Target, Lanthionine synthetase C-like protein from Parabacteroides: MNKDLILSRISNFLMVSTAYMKENGLFHGKMGIVLFFMHYSRYRNSTDFENFANMLLDEIFEDVVFDMPIDFEDGLSGIGWGIEYLLEHNFVGGNTFDILEDIDSKLSAYNFFNYPDRSFRRGTEGVFCYLRKHLSGKVLEKEKKKKEYLKVFSKYLLALDNEDVFELKSFLADCDFDINLPISKWRLGIDNGCAGYGLKLMLG

Starting minibinder: DIEELEELLERLEDRLEQIKKIKNSGDYEEDVGEGLEDFIEALEELIEELAEAIEDGDTDEYEIRKSLRVKVLEAFNQQ

Computed backbone of the complex, before any changes:
Amino acid sequence: MNKDLILSRISNFLMVSTAYMKENGLFHGKMGIVLFFMHYSRYRNSTDFENFANMLLDEIFEDVVFDMPIDFEDGLSGIGWGIEYLLEHNFVGGNTFDILEDIDSKLSAYNFFNYPDRSFRRGTEGVFCYLRKHLSGKVLEKEKKKKEYLKVFSKYLLALDNEDVFELKSFLADCDFDINLPISKWRLGIDNGCAGYGLKLMLG
Amino acid sequence: DIEELEELLERLEDRLEQIKKIKNSGDYEEDVGEGLEDFIEALEELIEELAEAIEDGDTDEYEIRKSLRVKVLEAFNQQ
């Protein structure tokens, strides 16, 4: 089965499966699947898949107003990282400090130095990975919200190890998805799922 | 919760509309369009069953979502 047919099959399955999916996060939910469709729109040179990805983004942010976990794998920091990735690659425009205000506000309520889970996927290491990406770069004069969140989060940026960085392409290189599995056994997200396999094919 | 099921119904209807736009665009290869026909039928059945469940007051969201997932998998396996 050639690359184009594999990607088309993954795309069709994901368009339907996300209709009843509750998961919003980066690794196992809609946020990672948005990354798939944004890259797929460029792969196909078509705005239809970009429009679909934007619809998924709307669904994600309708759900953010409720209580979500803070983690990178399935929660707020992973969603935030995903938005910064989209801006970095020019898939979306706008000011991420406006877009991510609700996420940043919820994270600011925590003292992560006292948070018991320190791991990357479910704990503070992942949160700090998001904050480093979100708050990095030069502060422009018109970026008043960035200045305010730097004051709140700067203590965590000083605690970050420079090796605590999430690189999507490196993560996808370890993707262990078997395209020959029965469809009933397919995982959906980027963490060893069909979306991750599709991204690996397009970015590798 | 009936409000959550009504929100799901709206998302399924919006999804169906977007998939139909993709199928009808004419800019995609025939395999993309043909691959969507079975999914469109599955979504139409799901929407009809969900609407009936809401009207009947059936609020078992877990079983409804499980049934919808089964129908999608059956449609995909028919390709």

All structures and binding changes here were computed, and none was measured.

## Positions 28, 39 and 72

With methionine in place of the binder's Tyr28, glutamine in place of Phe39 and phenylalanine in place of Val72, the first mutant was predicted to bind about as tightly as the starting design. Met28 still lay against the target's Phe49, while Gln39 kept target Val16 but lost Asn12. Phe72 also kept Val16, trading target Tyr20 for Phe13. Gains and losses may have cancelled, and the starting design remained the incumbent.

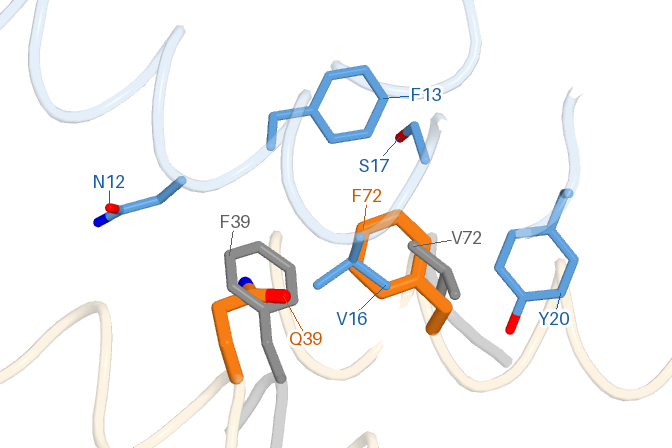
Phenylalanine in place of Val72 and glutamine in place of Phe39, with old side chains gray, new ones orange, and target residues including Asn12, Phe13, Val16 and Tyr20 blue. Dashes in these pictures mark polar contacts in a single prediction; the text goes by what most predictions agree on, which may be fewer bonds.

## Positions 11, 12 and 39

Histidine in place of Arg11, arginine in place of Leu12 and leucine in place of Phe39 made predicted binding far weaker, and were discarded. The mutant could not be placed reliably on the target, so its contacts are unknown. In the incumbent, Arg11 formed salt bridges with target Glu62 and Asp63, which a shorter, mostly neutral histidine would struggle to replace. The mutations were not separated, however.

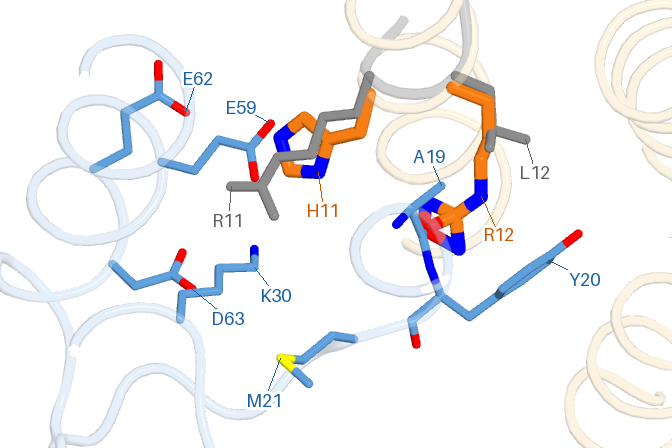
Histidine in place of Arg11 and arginine in place of Leu12, with target Ala19, Glu59, Glu62 and Asp63.

## Position 26

Asparagine in place of Gly26 was predicted to make binding far tighter. Glycine, in the loop after the binder's first helix, had made no consistent contact. Asparagine hydrogen-bonded to target Ser46 and Asp48 and rested against Phe49. Its amide can both donate and accept hydrogen bonds, which probably suited this partly polar patch. The mutant became the incumbent.

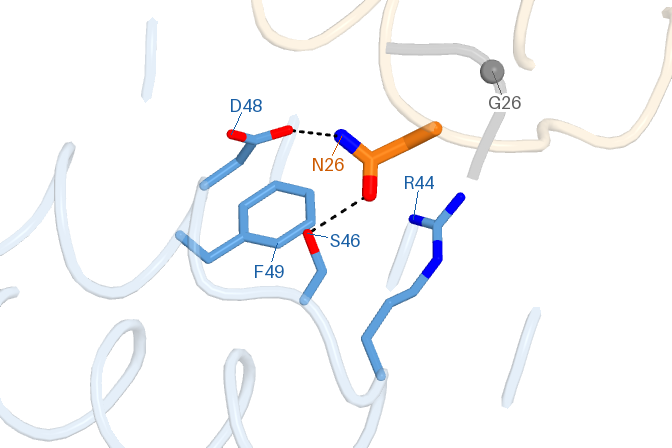
Asparagine in place of Gly26, with the old binder laid onto the new pose, beside target Arg44, Ser46, Asp48 and Phe49.

## Position 39

Predicted binding tightened with glycine in place of Phe39, and this mutation joined Asn26 in the incumbent. The ring, on the second helix, had lain against target Asn12 and Val16, whereas glycine only grazed Val16. Meanwhile, binder Tyr28 reached Asn12, and Asn26 exchanged its earlier partners for a hydrogen bond to target Arg44. Removing the ring may have let the binder settle differently, since the local contacts alone do not explain the gain.

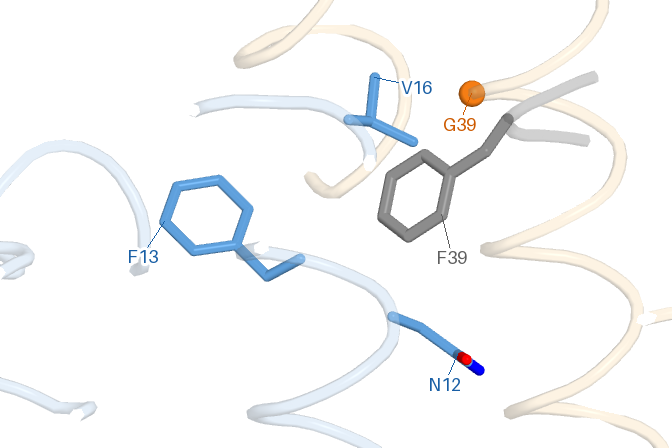
Glycine in place of Phe39, near target Asn12, Phe13 and Val16.

## Position 15

Histidine in place of Arg15 left predicted binding essentially unchanged and was not kept. From the first helix, arginine had formed a salt bridge with target Glu59, hydrogen-bonded to Thr18 and the nearby backbone, and lain along Ala19, Phe52 and Met55. Histidine lost Phe52 but hydrogen-bonded to Glu59 and the backbone of Met15 and Ala19, apparently enough to compensate.

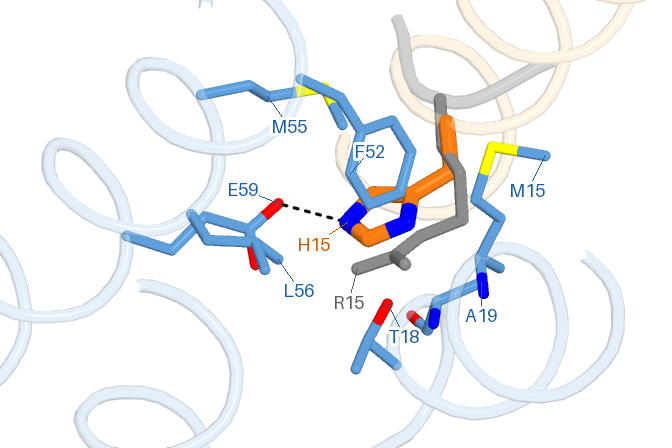
Histidine in place of Arg15, among target Met15, Thr18, Ala19, Met55 and Glu59.

## Positions 28, 73 and 76

A mutant with phenylalanine in place of Tyr28, isoleucine in place of Leu73 and methionine in place of Phe76 was predicted to bind much like the incumbent, which stayed. Lacking the hydroxyl, Phe28 lost the hydrogen bond to target Asn12. On the third helix, Ile73 and Met76 both gave up target Ile183 but stayed against Phe13, and Met76 retained Asn12 and Val16. This largely hydrophobic patch seemed to accept some reshaping.

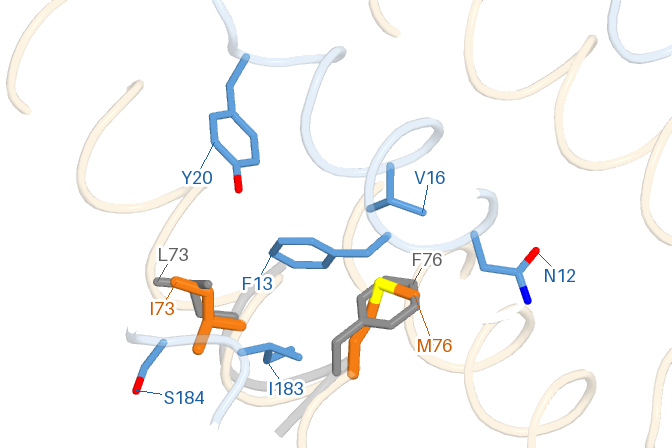
Methionine in place of Phe76 and isoleucine in place of Leu73, with target Asn12, Phe13, Val16 and Ile183.

## Positions 15, 22 and 29

Lysine in place of Arg15, valine in place of Ile22 and glutamine in place of Glu29 were together predicted to weaken binding, and were dropped. Lysine kept the salt bridge to target Glu59 but lost the hydrogen bonds to Thr18 and the backbone. The smaller Val22 no longer reached target Asp48 or Phe52, and Gln29 left target Leu5. Any of these losses could have contributed.

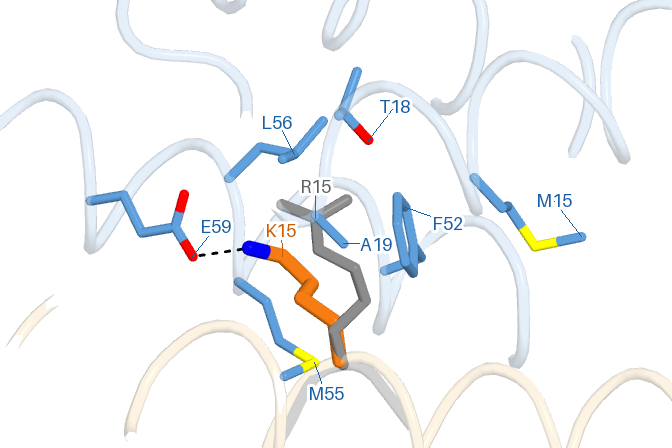
Lysine in place of Arg15, with target Thr18, Phe52, Met55 and Glu59.

## Position 36

With isoleucine in place of Leu36, the binder was predicted to bind more weakly, so leucine stayed. Leucine had reached from the second helix to target Asn12 and Met15, but isoleucine met only Asn12. The side chains are equal in size, suggesting that branching closer to the backbone fitted less well.

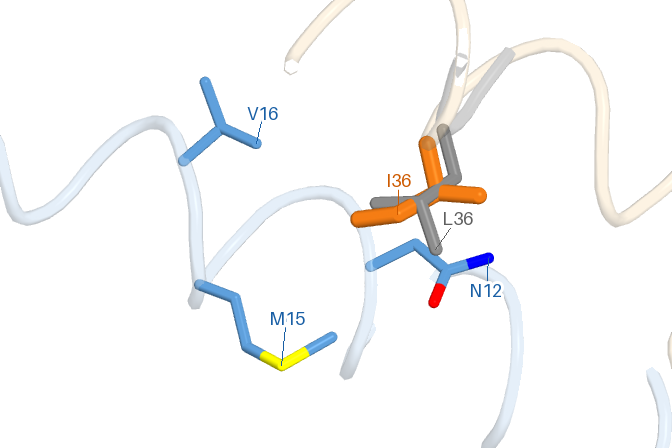
Isoleucine in place of Leu36, beside target Asn12, Met15 and Val16.

## Position 43

Methionine in place of Leu43 made no appreciable difference to predicted binding. Both side chains rested against target Val16 from the second helix, so the more flexible one evidently added little. The incumbent kept leucine.

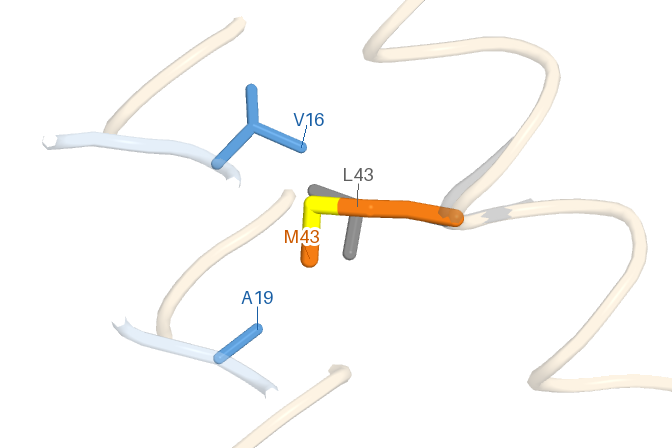
Methionine in place of Leu43, near target Val16 and Ala19.

## Position 76

Leucine in place of Phe76 weakened predicted binding and was set aside. It retained target Phe13, Val16 and Ile183 but lost Asn12. Phenylalanine and the earlier methionine both reached Asn12, so reach may matter more here than aromaticity, although methionine was tried only alongside other mutations.

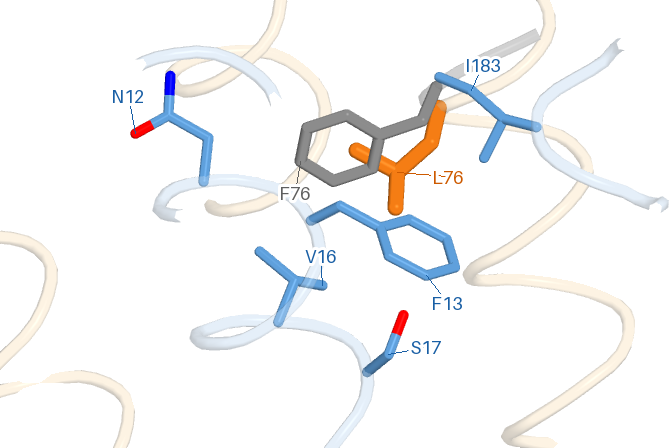
Leucine in place of Phe76, with target Asn12, Phe13, Val16 and Ile183.

## Position 68

The mutant with aspartate in place of Leu68 was predicted to bind more weakly, leaving the incumbent unchanged. Leucine, on the third helix, had covered target Ala19 and Tyr20, while aspartate merely brushed Tyr20. A carboxylate beside this nonpolar surface probably shed water without finding a partner to repay the cost.

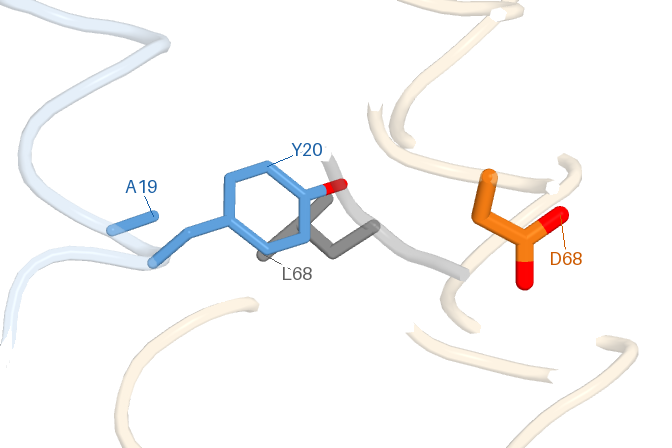
Aspartate in place of Leu68, beside target Ala19 and Tyr20.

## Positions 11, 15 and 32

Leucine in place of Arg11, glutamine in place of Arg15 and phenylalanine in place of Val32 gave weaker predicted binding, and none was retained. The arginines' salt bridges to target Glu59, Glu62 and Asp63 disappeared, although Gln15 hydrogen-bonded to Glu59. Phe32 gained contact with target Asp4 and Ser8. Losing positive charge opposite an acidic patch was a plausible cause, but was not isolated.

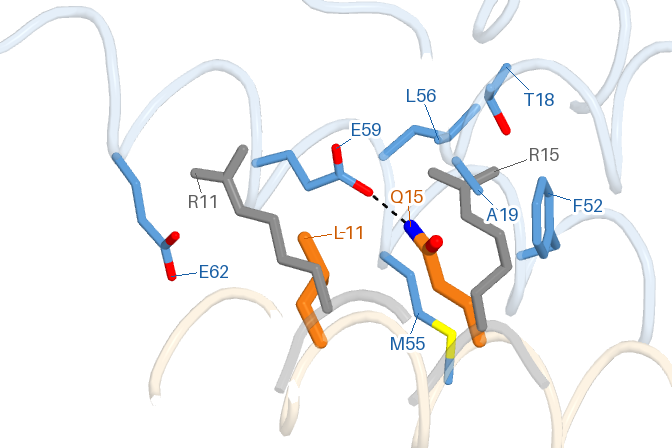
Glutamine in place of Arg15 and leucine in place of Arg11, with target Phe52, Glu59 and Glu62.

## Positions 62, 68 and 69

Glutamate in place of Tyr62, alanine in place of Leu68 and histidine in place of Arg69 produced a mutant predicted to bind more tightly, and it became the incumbent. Binder position 62 made no lasting contact before or after. Ala68 gave up target Ala19 but stayed against Tyr20, and His69 added a hydrogen bond to that tyrosine. Binder Leu43 and Leu46 also reached Tyr20, perhaps because the small, uncharged alanine left room. The gain could be credited only to the combination.

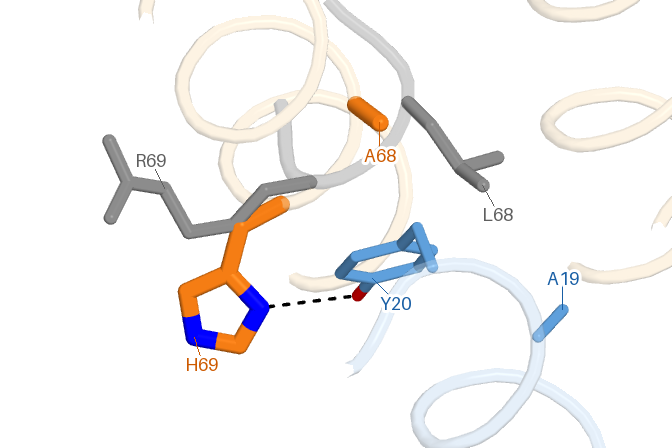
Alanine in place of Leu68 and histidine in place of Arg69, with target Ala19 and Tyr20.

## Position 73

Predicted binding held steady with valine in place of Leu73, which was not adopted. Valine still met target Phe13, Ile183 and Ser184, suggesting that a shorter aliphatic side chain sufficed.

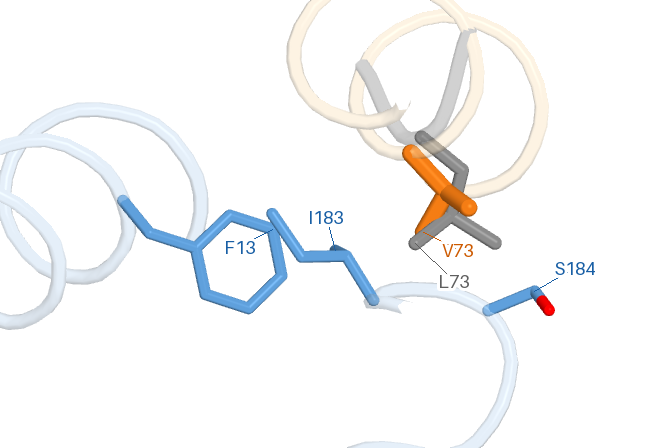
Valine in place of Leu73, against target Phe13, Ile183 and Ser184.

## Position 15 again

Histidine in place of Arg15, now in the updated incumbent, was again predicted to bind about equally well. Hydrogen bonds to target Glu59 and the Ala19 backbone seemed to offset the lost salt bridge and Phe52 contact. Arginine stayed.

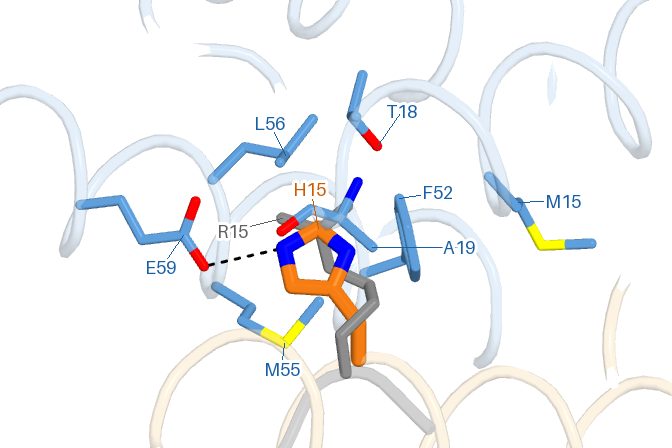
Histidine in place of Arg15, with target Thr18, Ala19, Phe52 and Glu59.

## The best design

The best design carried Asn26, Gly39, Glu62, Ala68 and His69. It had a confidently modelled interface and was predicted to bind far more tightly than the starting design.

Final sequence: DIEELEELLERLEDRLEQIKKIKNSNDYEEDVGEGLEDGIEALEELIEELAEAIEDGDTDEEEIRKSAHVKVLEAFNQQ

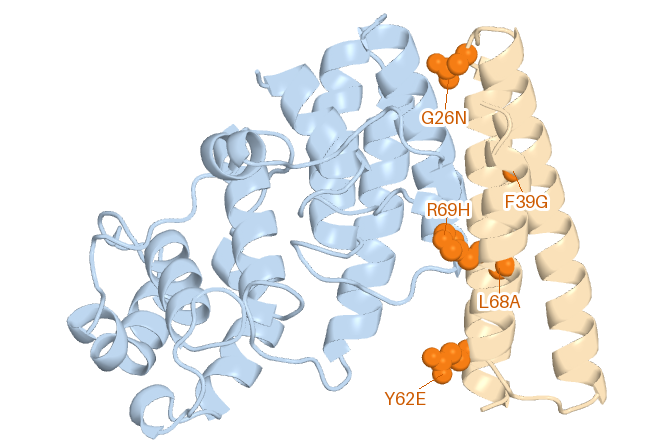
The final complex, with the target pale blue, the binder pale orange and side chains that differ from the start as orange spheres.

## What the predictions favor

The predictions favor nonpolar cover along the target helix bearing Phe13, Val16, Ala19 and Tyr20, with polar contacts on either flank. In the binder, that means leucine at 36, a long hydrophobic side chain such as phenylalanine at 76, and aliphatic residues at 43 and 73, where there is some latitude. Ile22 covers target Met15, Phe49 and Phe52. Around target Tyr20, Ala68 and His69 are favored as a set with the binder's Glu62.

The clearest single preference is asparagine at binder position 26, within hydrogen-bonding reach of target Arg44 and Asp48. Glycine is preferred to phenylalanine at 39. Facing target Glu59, Glu62 and Asp63, the predictions support arginine at 11 and either arginine or histidine at 15.

They argue against isoleucine at 36, leucine at 76 and aspartate at 68 and, less directly, against removing both arginines from opposite the acidic patch.